Target, a DUF465 domain-containing protein from Paracoccus: MSESSRSKLPEESLRAMHTRFDRLEHMVRHQGAAAAEDRAHLRALMQTTGRHDDGFAYLYARLARIQRRLDLLEE

Starting design, a 77-residue minibinder: MSEAALRARAARLARLFEPVERDKRRLDAIVRAARRGELSREEARRLFERALRVFTRGVRIIEDALRRLEEEIDRLE

Here is the predicted structure of the unmutated complex.
């Protein structure tokens, strides 16, 4: 068999394997970056809801103070 | 304004907390769904932004009512 035939088959096969592996590496890195972005976004949502819990507790405290002030005026 | 009128306003204001609290629970539910993987990042973003606008409007209504009521009571003291 000629060098040309042997050279084409093994070199083409090896390049195809390298190309396939490079694509897999890229996909894995892309999935990892997307997962990190999803976790960061989830953290932001959780932080926002936590701030709203605190803010809502403050509104309840203001209402309670109003009710106490009105009770004192009743006297 | 009379003390009785102020007390009635405070009672009405207290009732506003219930629907706004319900809106807050909707935000919490969206976060829980996102944590469970039931929503994509884009779905969670869109739902949360909408629910947040509704909740924020309710909070502003309560804040304004609290401020006005506090001002009226200040005038009596």
């Amino acid at each position: 068999m000629s060098e040309s035939s042997r050279s084409k088959l093994p070199e083409e096969s090896l390049r195809a394997m390298h190309t396939r592996f490079d694509r897999l590496e890229h996909m894995v890195r892309h999935q990892g970056a997307a997962a990190a972005e999803d976790r960061a976004h989830l953290r932001a949502l959780m932080q926002t809801t936590g701030r709203h819990d605190d803010g809502f507790a403050y509104l309840y405290a203001r209402l309670a103070r109003i009710q106490r002030r009105l009770d004192l005026l009743e006297e | 304004m009379s003390e009785a009128a102020l007390r009635a306003r405070a009672a009405r204001l207290a009732r506003l907390f219930e629907p706004v609290e319900r809106d807050k629970r909707r935000l919490d539910a969206i976060v829980r769904a996102a944590r469970r993987g039931e929503l994509s990042r884009e779905e969670a973003r869109r739902l949360f932004e909408r629910a947040l606008r509704v909740f924020t409007r309710g909070v502003r209504i309560i804040e304004d009512a609290l401020r006005r009521l506090e001002e009226e009571i200040d005038r009596l003291e």

The site is a helical stretch of the target from Glu37 to Glu74, mixing hydrophobic and charged side chains, and the binder lays two helices along it. Every structure and binding outcome here is predicted by computer, not measured. Replacements are always in the binder, and each mutant is built on and compared with the baseline, the best design so far.

## Mutant 1

Phe17Tyr alters a ring nestled among target Phe56, Leu59, Tyr60 and Leu63. It comes with Phe48Met, facing target Leu45, Thr48 and Thr49, and Leu66Phe, facing target Leu59, Arg62 and Leu63. The mutant is a far poorer predicted binder, with no reliable placement on the target. Although the replacements look conservative, these hydrophobic patches may be sensitive to shape or to an added hydroxyl.

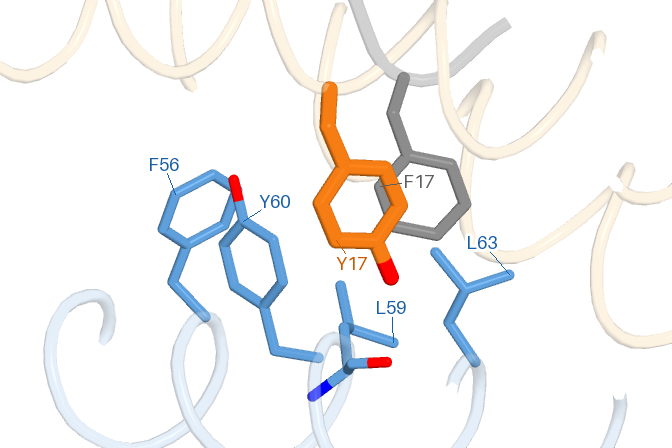
Phe17Tyr beside target Phe56, Leu59, Tyr60 and Leu63, with the old side chain gray, the new one orange and target residues blue. Each close-up shows one of several predicted models, with close polar atoms joined by dashes; the text goes by what most predictions agree on, which may be fewer bonds.

## Mutant 2

The replacements are Glu3Arg, Glu70Val and Ile73Met. Glu3 touches target Leu73 and Glu74, Glu70 pairs with target Arg62, and Ile73 meets target Ile66, Arg69 and Leu70. Computed binding goes down sharply. Met73 keeps those neighbors, but Arg3 retains only target Leu73, and valine cannot form the salt bridge to Arg62, which may account for some of the loss.

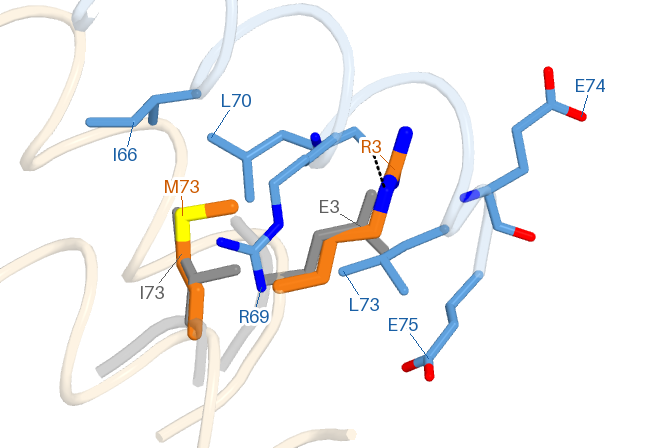
Ile73Met and Glu3Arg near target Ile66, Arg69, Leu70, Leu73 and Glu74.

## Mutant 3

Arg45Phe, Glu63Lys and Glu77Asp change residues that respectively graze target His41, touch target Leu59 and pair with target Arg69. The set is predicted to weaken binding. Phe45 reaches target His41 and Leu45, and the other two keep their partners, so the contacts offer little explanation.

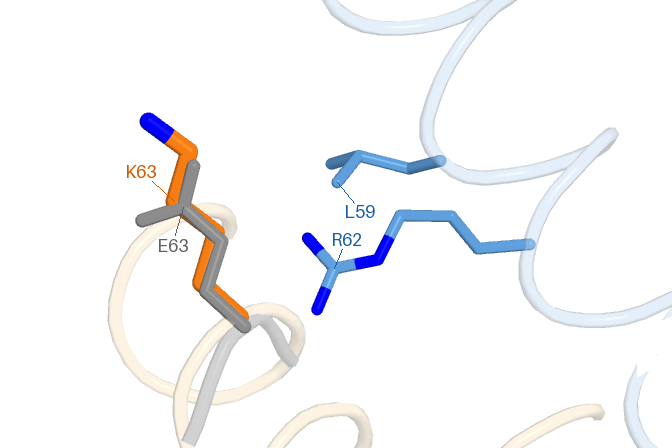
Glu63Lys beside target Leu59 and Arg62.

## Mutant 4

Glu21Asp shortens a side chain that touches target Phe56 and hydrogen-bonds to target Tyr60, while Lys24Leu removes a salt bridge to target Asp53. This is a better predicted binder and becomes the baseline. Asp21 keeps only the Phe56 contact, but Leu24 settles against target His52, Asp53 and Phe56. Covering the aromatic rings with leucine plausibly outweighs the lost polar bonds, although the replacements are not tested separately.

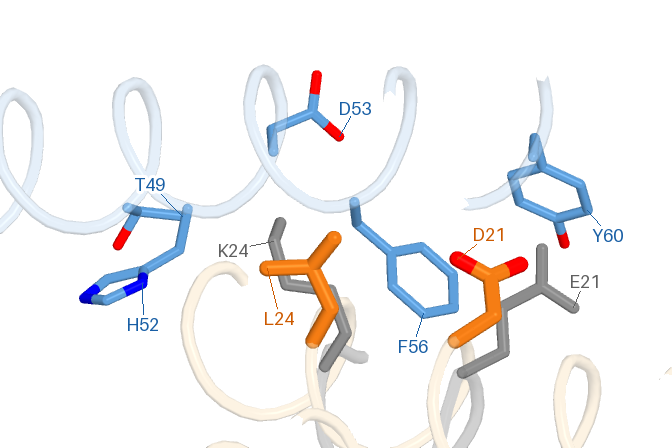
Lys24Leu and Glu21Asp near target Thr49, His52, Asp53, Phe56 and Tyr60.

## Mutant 5

Leu24Phe enlarges the new leucine, Leu27Val trims a residue skimming target Thr49, and Leu66Glu puts an acid against target Leu59, Arg62 and Leu63. Together they are predicted to be very harmful, and no dependable complex emerges. Burying a charge between leucines is usually costly, though the ring at position 24 could also be responsible.

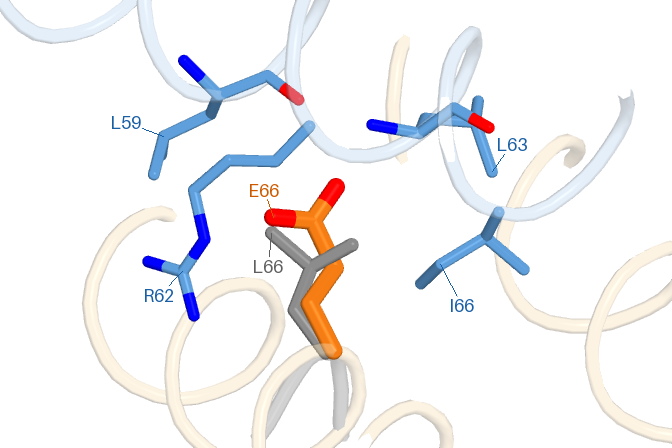
Leu66Glu, overlaid on the baseline pose, with target Leu59, Arg62, Leu63 and Ile66.

## Mutant 6

Leu6Arg and Leu52Tyr replace leucines touching target Leu70 and His52 respectively, and Glu70Lys reverses the charge facing target Arg62. Computed binding falls steeply, leaving the binder's position uncertain. Lys70 would turn an attraction into a repulsion, one plausible cause among the three.

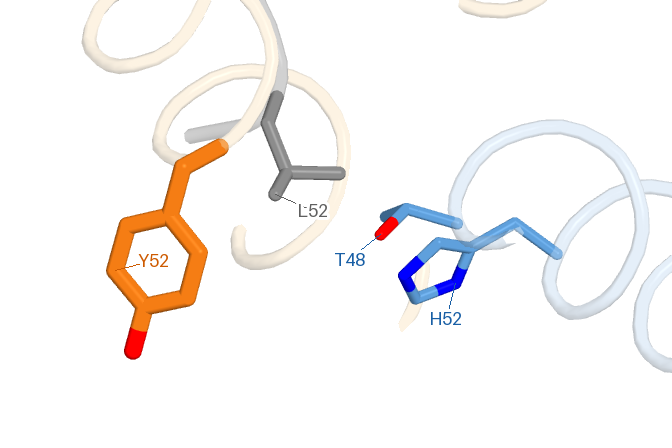
Leu52Tyr, overlaid on the baseline pose, with target Thr48 and His52.

## Mutant 7

Asp21Glu restores the original residue by target Phe56, Leu52Ala shrinks the one by target His52, and Ile73Leu reshapes the one by target Ile66, Arg69 and Leu70. The combination is predicted to be harmless, and the baseline stays. Glu21 regains its hydrogen bond to target Tyr60, Ala52 loses contact, and Leu73 keeps the same partners. This hints that the earlier gain owes more to Leu24 than to Asp21.

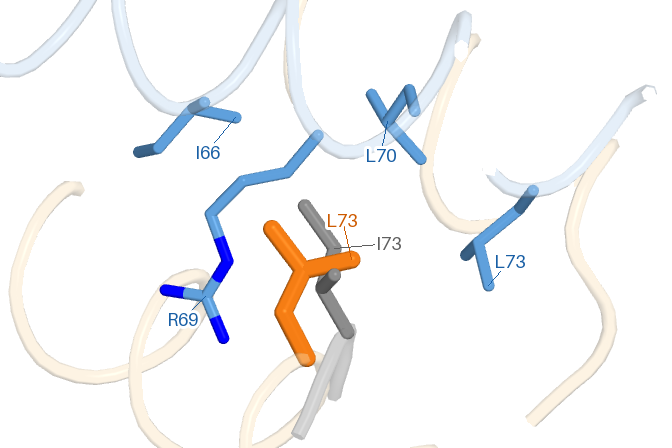
Ile73Leu among target Ile66, Arg69, Leu70 and Leu73.

## Mutant 8

Leu6Ile, beside target Leu70, joins Phe48Asn, beside target Leu45 and Thr48, and Leu66Met, beside target Leu59, Arg62 and Leu63. They are expected to hurt badly. The binder shifts, and although Ile6 holds its contact and Met66 adds target Ile66, Asn48 keeps only target Leu45. A small polar amide is probably a poor substitute for the ring.

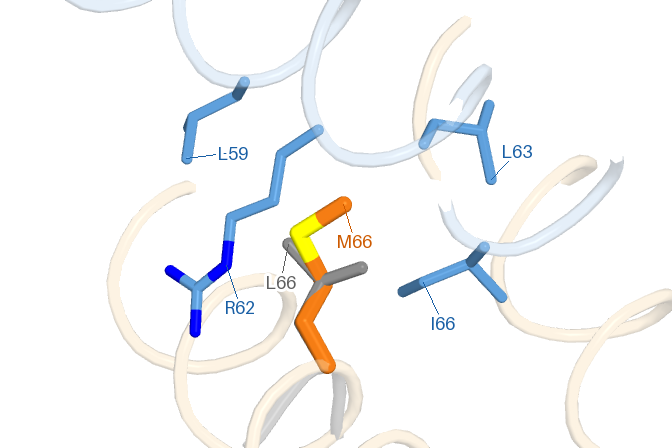
Leu66Met with target Leu59, Arg62, Leu63 and Ile66, the baseline binder overlaid on the new pose.

## Mutant 9

Val31Ile adds a carbon against target Leu45 and Met46, and Ile73Leu returns beside target Ile66, Arg69 and Leu70. Computed binding hardly moves, so neither is kept. Both residues retain their partners, suggesting that these positions accept a similar branched side chain.

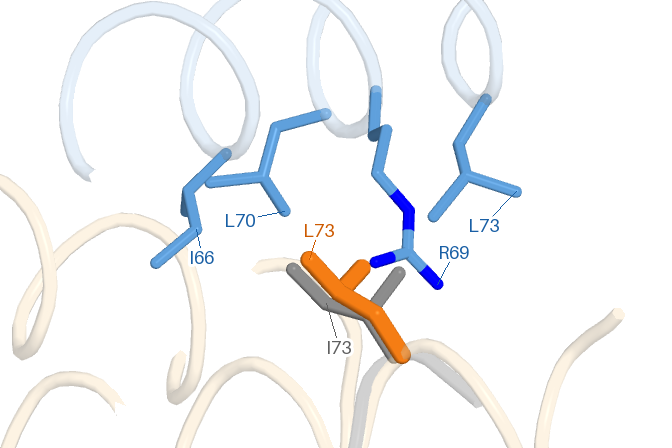
Ile73Leu with target Ile66, Arg69, Leu70 and Leu73.

## Mutant 10

Val20Gln makes a neighbor of target Phe56 polar. Ala44Phe enlarges a residue just reaching target Leu45, and Arg45Leu replaces one that now rests on target His41. The result is a much poorer predicted binder. The pose changes: Gln20 stays by Phe56, Phe44 meets target Phe21 and Leu24, outside the original site, and Leu45 meets target Asp38 and Leu42. The binder's Leu24 leaves target His52 and Asp53. The ring at position 44 may be too bulky for the original arrangement.

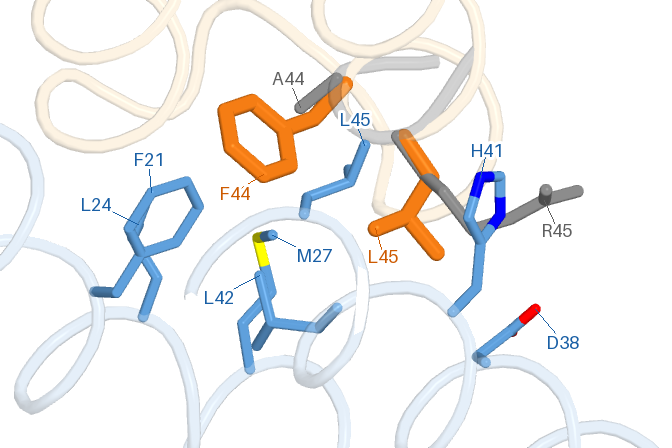
Arg45Leu and Ala44Phe near target Phe21, Leu24, Asp38, His41, Leu42 and Leu45, the baseline binder overlaid on the new pose.

## Mutant 11

Arg41Asp reverses a charge paired with target Glu37 and Asp38, and Phe55Tyr adds a hydroxyl to a ring against target His52 and Phe56. Predicted binding is about the same, and the baseline stands. Asp41 now faces the like charge of Asp38, while Tyr55 keeps its neighbors and hydrogen-bonds to the His52 backbone. Either the salt bridges contribute little or the new bond offsets their loss.

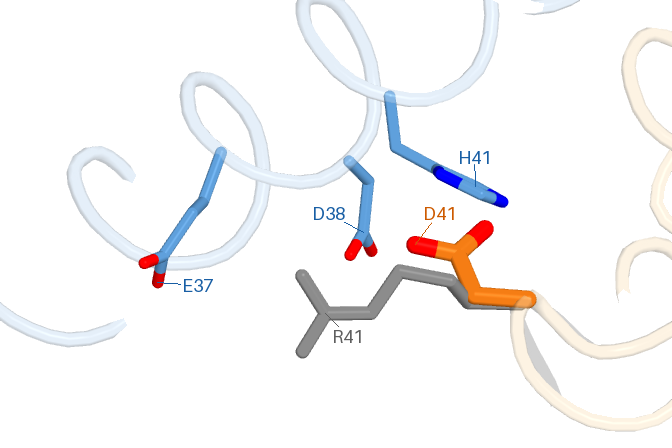
Arg41Asp beside target Glu37, Asp38 and His41.

## Mutant 12

Glu3Arg, by target Leu73, is combined with Phe48Met, by target Leu45 and Thr48, and Glu70Gln, at the salt bridge to target Arg62. The trio is predicted to weaken binding greatly and yields no trustworthy pose. All three positions have been altered in earlier poor mutants, so the lost ring, the lost acid and the added arginine all remain suspects.

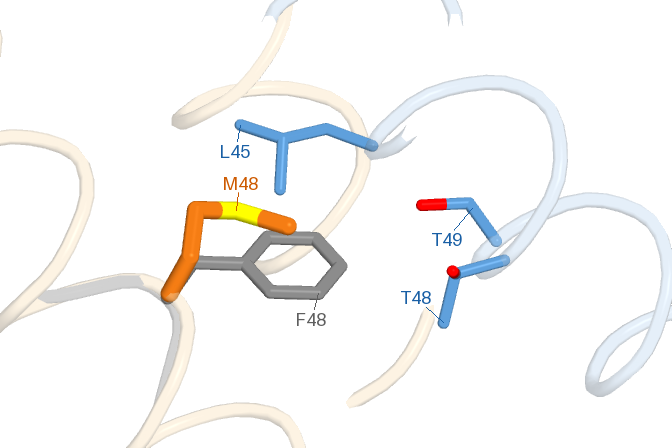
Phe48Met, overlaid on the baseline pose, with target Leu45, Thr48 and Thr49.

## Mutant 13

Glu3Val changes the residue touching target Leu73, Ala44Ser the one grazing target Leu45, and Thr56Leu one with no lasting target contact. These are predicted to be helpful, and the mutant becomes the baseline. Val3 lies against target Leu70, Leu73 and Glu74, Ser44 hydrogen-bonds to target His41, and Leu56 brushes target His52. Valine plausibly suits the leucines, and serine adds a polar bond with little bulk, but the credit cannot be divided.

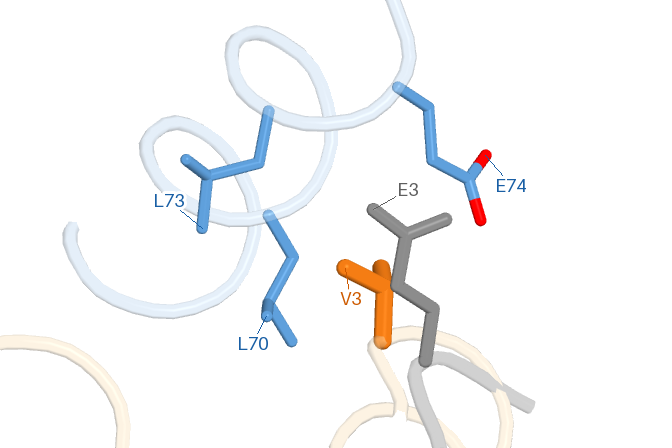
Glu3Val beside target Leu70, Leu73 and Glu74.

## Mutant 14

Leu6Phe enlarges a contact with target Leu70, and Asp28Thr neutralizes a residue at the edge of target Thr49. The pair is predicted to be harmless but brings no gain, and is dropped. Both keep their contacts, while the binder's Val3 and Glu77 lose target Leu73. Position 6 appears to have room for a ring.

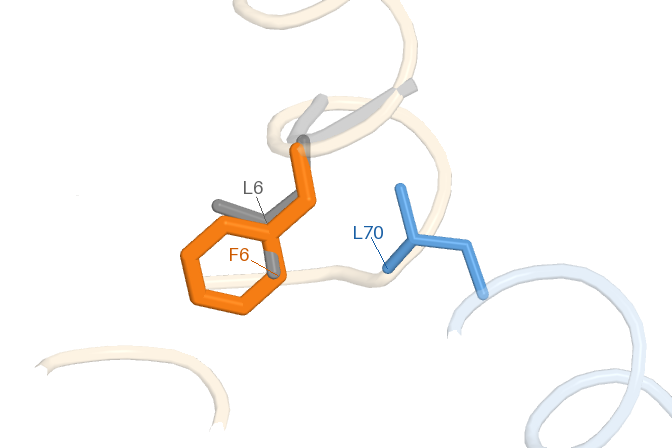
Leu6Phe beside target Leu70.

## Mutant 15

Ala10Trp and Leu13Ile alter residues that skim target Leu63, with Ala10 also near target Ile66. Computed binding is essentially level, so the baseline remains. Ile13 stays marginal, whereas Trp10 covers target Leu63, Ile66 and Gln67 and hydrogen-bonds to the Leu63 backbone. Contacts lost elsewhere, with target Ile66 and Leu73, may cancel the benefit.

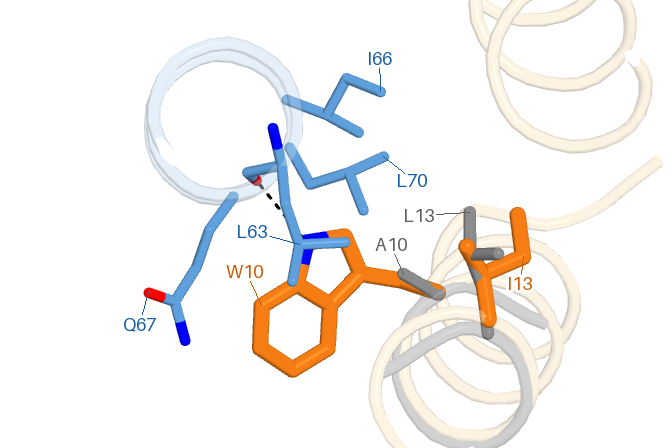
Ala10Trp and Leu13Ile near target Leu63, Ile66, Gln67 and Leu70.

## Mutant 16

Phe17Ser removes the ring among target Phe56, Leu59, Tyr60 and Leu63, and Phe55Val removes the one against target His52 and Phe56. Arg67Tyr changes a residue just reaching target Arg62. The set is expected to hurt severely. Ser17 keeps only Phe56, Val55 loses touch with the target, and Tyr67 remains peripheral. The smaller side chains probably leave the middle of the site poorly covered.

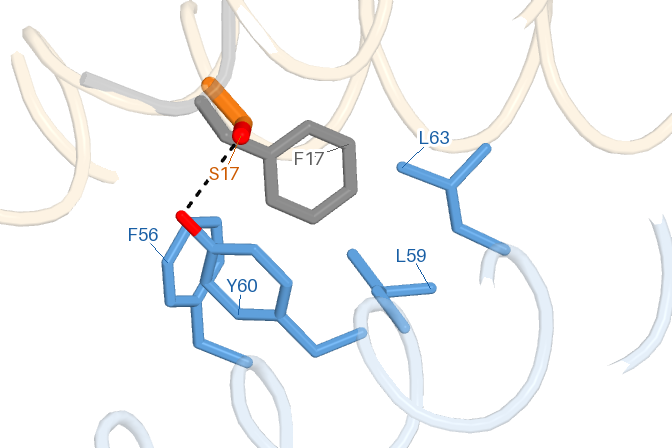
Phe17Ser with target Phe56, Leu59, Tyr60 and Leu63.

## Mutant 17

Ser44Ala removes the hydrogen bond to target His41, Leu56Phe enlarges a residue brushing target His52, and Leu69Phe enlarges one against target Ile66. Computed binding goes down markedly. Both rings touch those partners, but the binder's Arg41 loses its backbone hydrogen bond to His41, and Val3 leaves target Leu70 and Leu73. Alanine served in earlier baselines, so the added bulk may also be disturbing the fit.

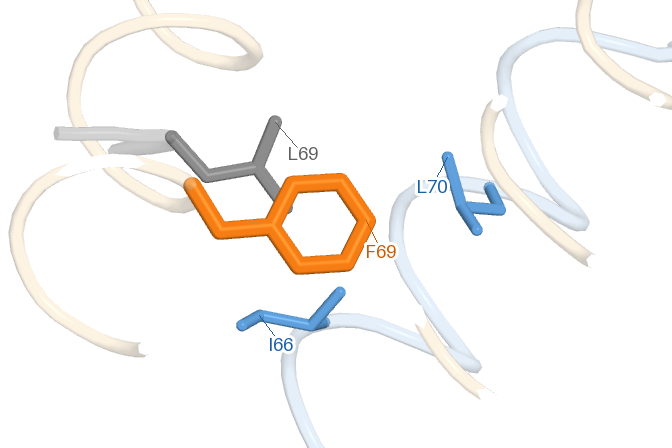
Leu69Phe beside target Ile66 and Leu70.

## Mutant 18

Val31Met lengthens the residue against target Leu45 and Met46. Arg41His replaces the partner of target Glu37, Asp38 and His41, and Ser44Tyr puts a ring where serine bonds to that histidine. The replacements are predicted to be very harmful. Met31 keeps only Met46, the binder's His41 makes no lasting contact, Tyr44 meets target Leu42, and the binder's Leu24 leaves target His52 and Phe56. As in mutant 10, a ring at position 44 may displace the binder.

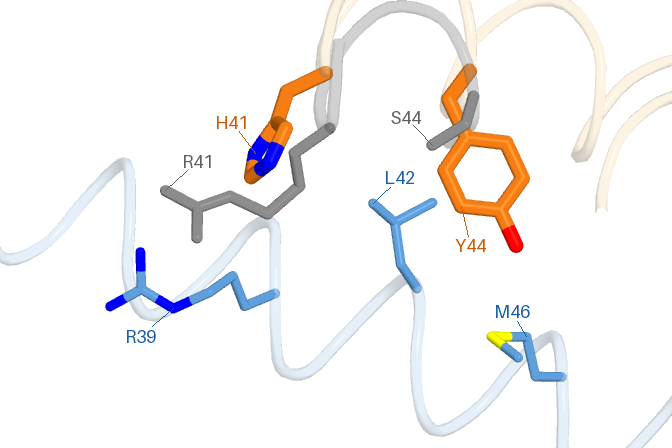
Arg41His and Ser44Tyr near target Arg39, Leu42 and Met46, the baseline binder overlaid on the new pose.

## What the target wants

The best design is mutant 13, carrying Glu3Val, Glu21Asp, Lys24Leu, Ala44Ser and Thr56Leu: MSVAALRARAARLARLFEPVDRDLRRLDAIVRAARRGELSREESRRLFERALRVFLRGVRIIEDALRRLEEEIDRLE

It is a better predicted binder than the starting design, and its interface is modelled with confidence.

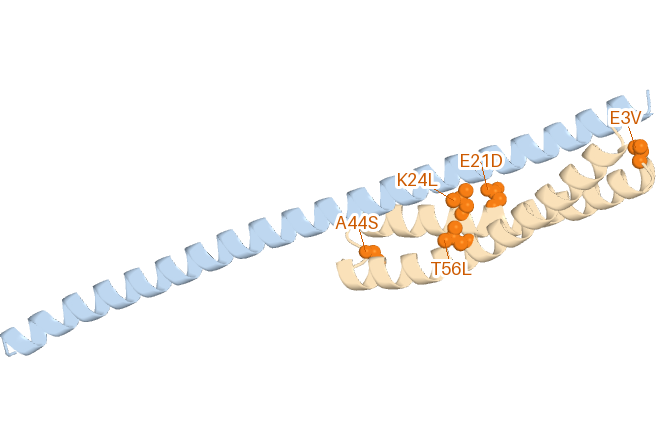
The final complex, with the target pale blue, the binder pale orange and side chains that differ from the start as orange spheres.

The predictions favor hydrophobic cover along the site, though every mutant combines replacements, so preferences at single positions are inferences. In the middle, the binder's Phe17, Leu24, Phe55 and Leu66 cover the target from His52 to Leu63, and tyrosine appears acceptable at 55. At one end, Phe48 and a branched residue at 31 meet target Leu45. At the other, Val3, leucine or phenylalanine at 6, and isoleucine or leucine at 73 gather around target Leu70.

Among polar contacts, the predictions favor keeping the binder's Glu70 opposite target Arg62 and a small residue, preferably serine, at 44 near target His41. Salt bridges from the binder's Arg7 to target Asp71 and Glu74, and from Asp74 and Glu77 to target Arg69, persist but are never removed by a replacement. Those from positions 24 and 41 appear more expendable.

The changes to avoid, judging by the predictions, are replacing Phe17, Phe48 or Leu66, even conservatively, removing the acid at 70, and placing a large ring at 44.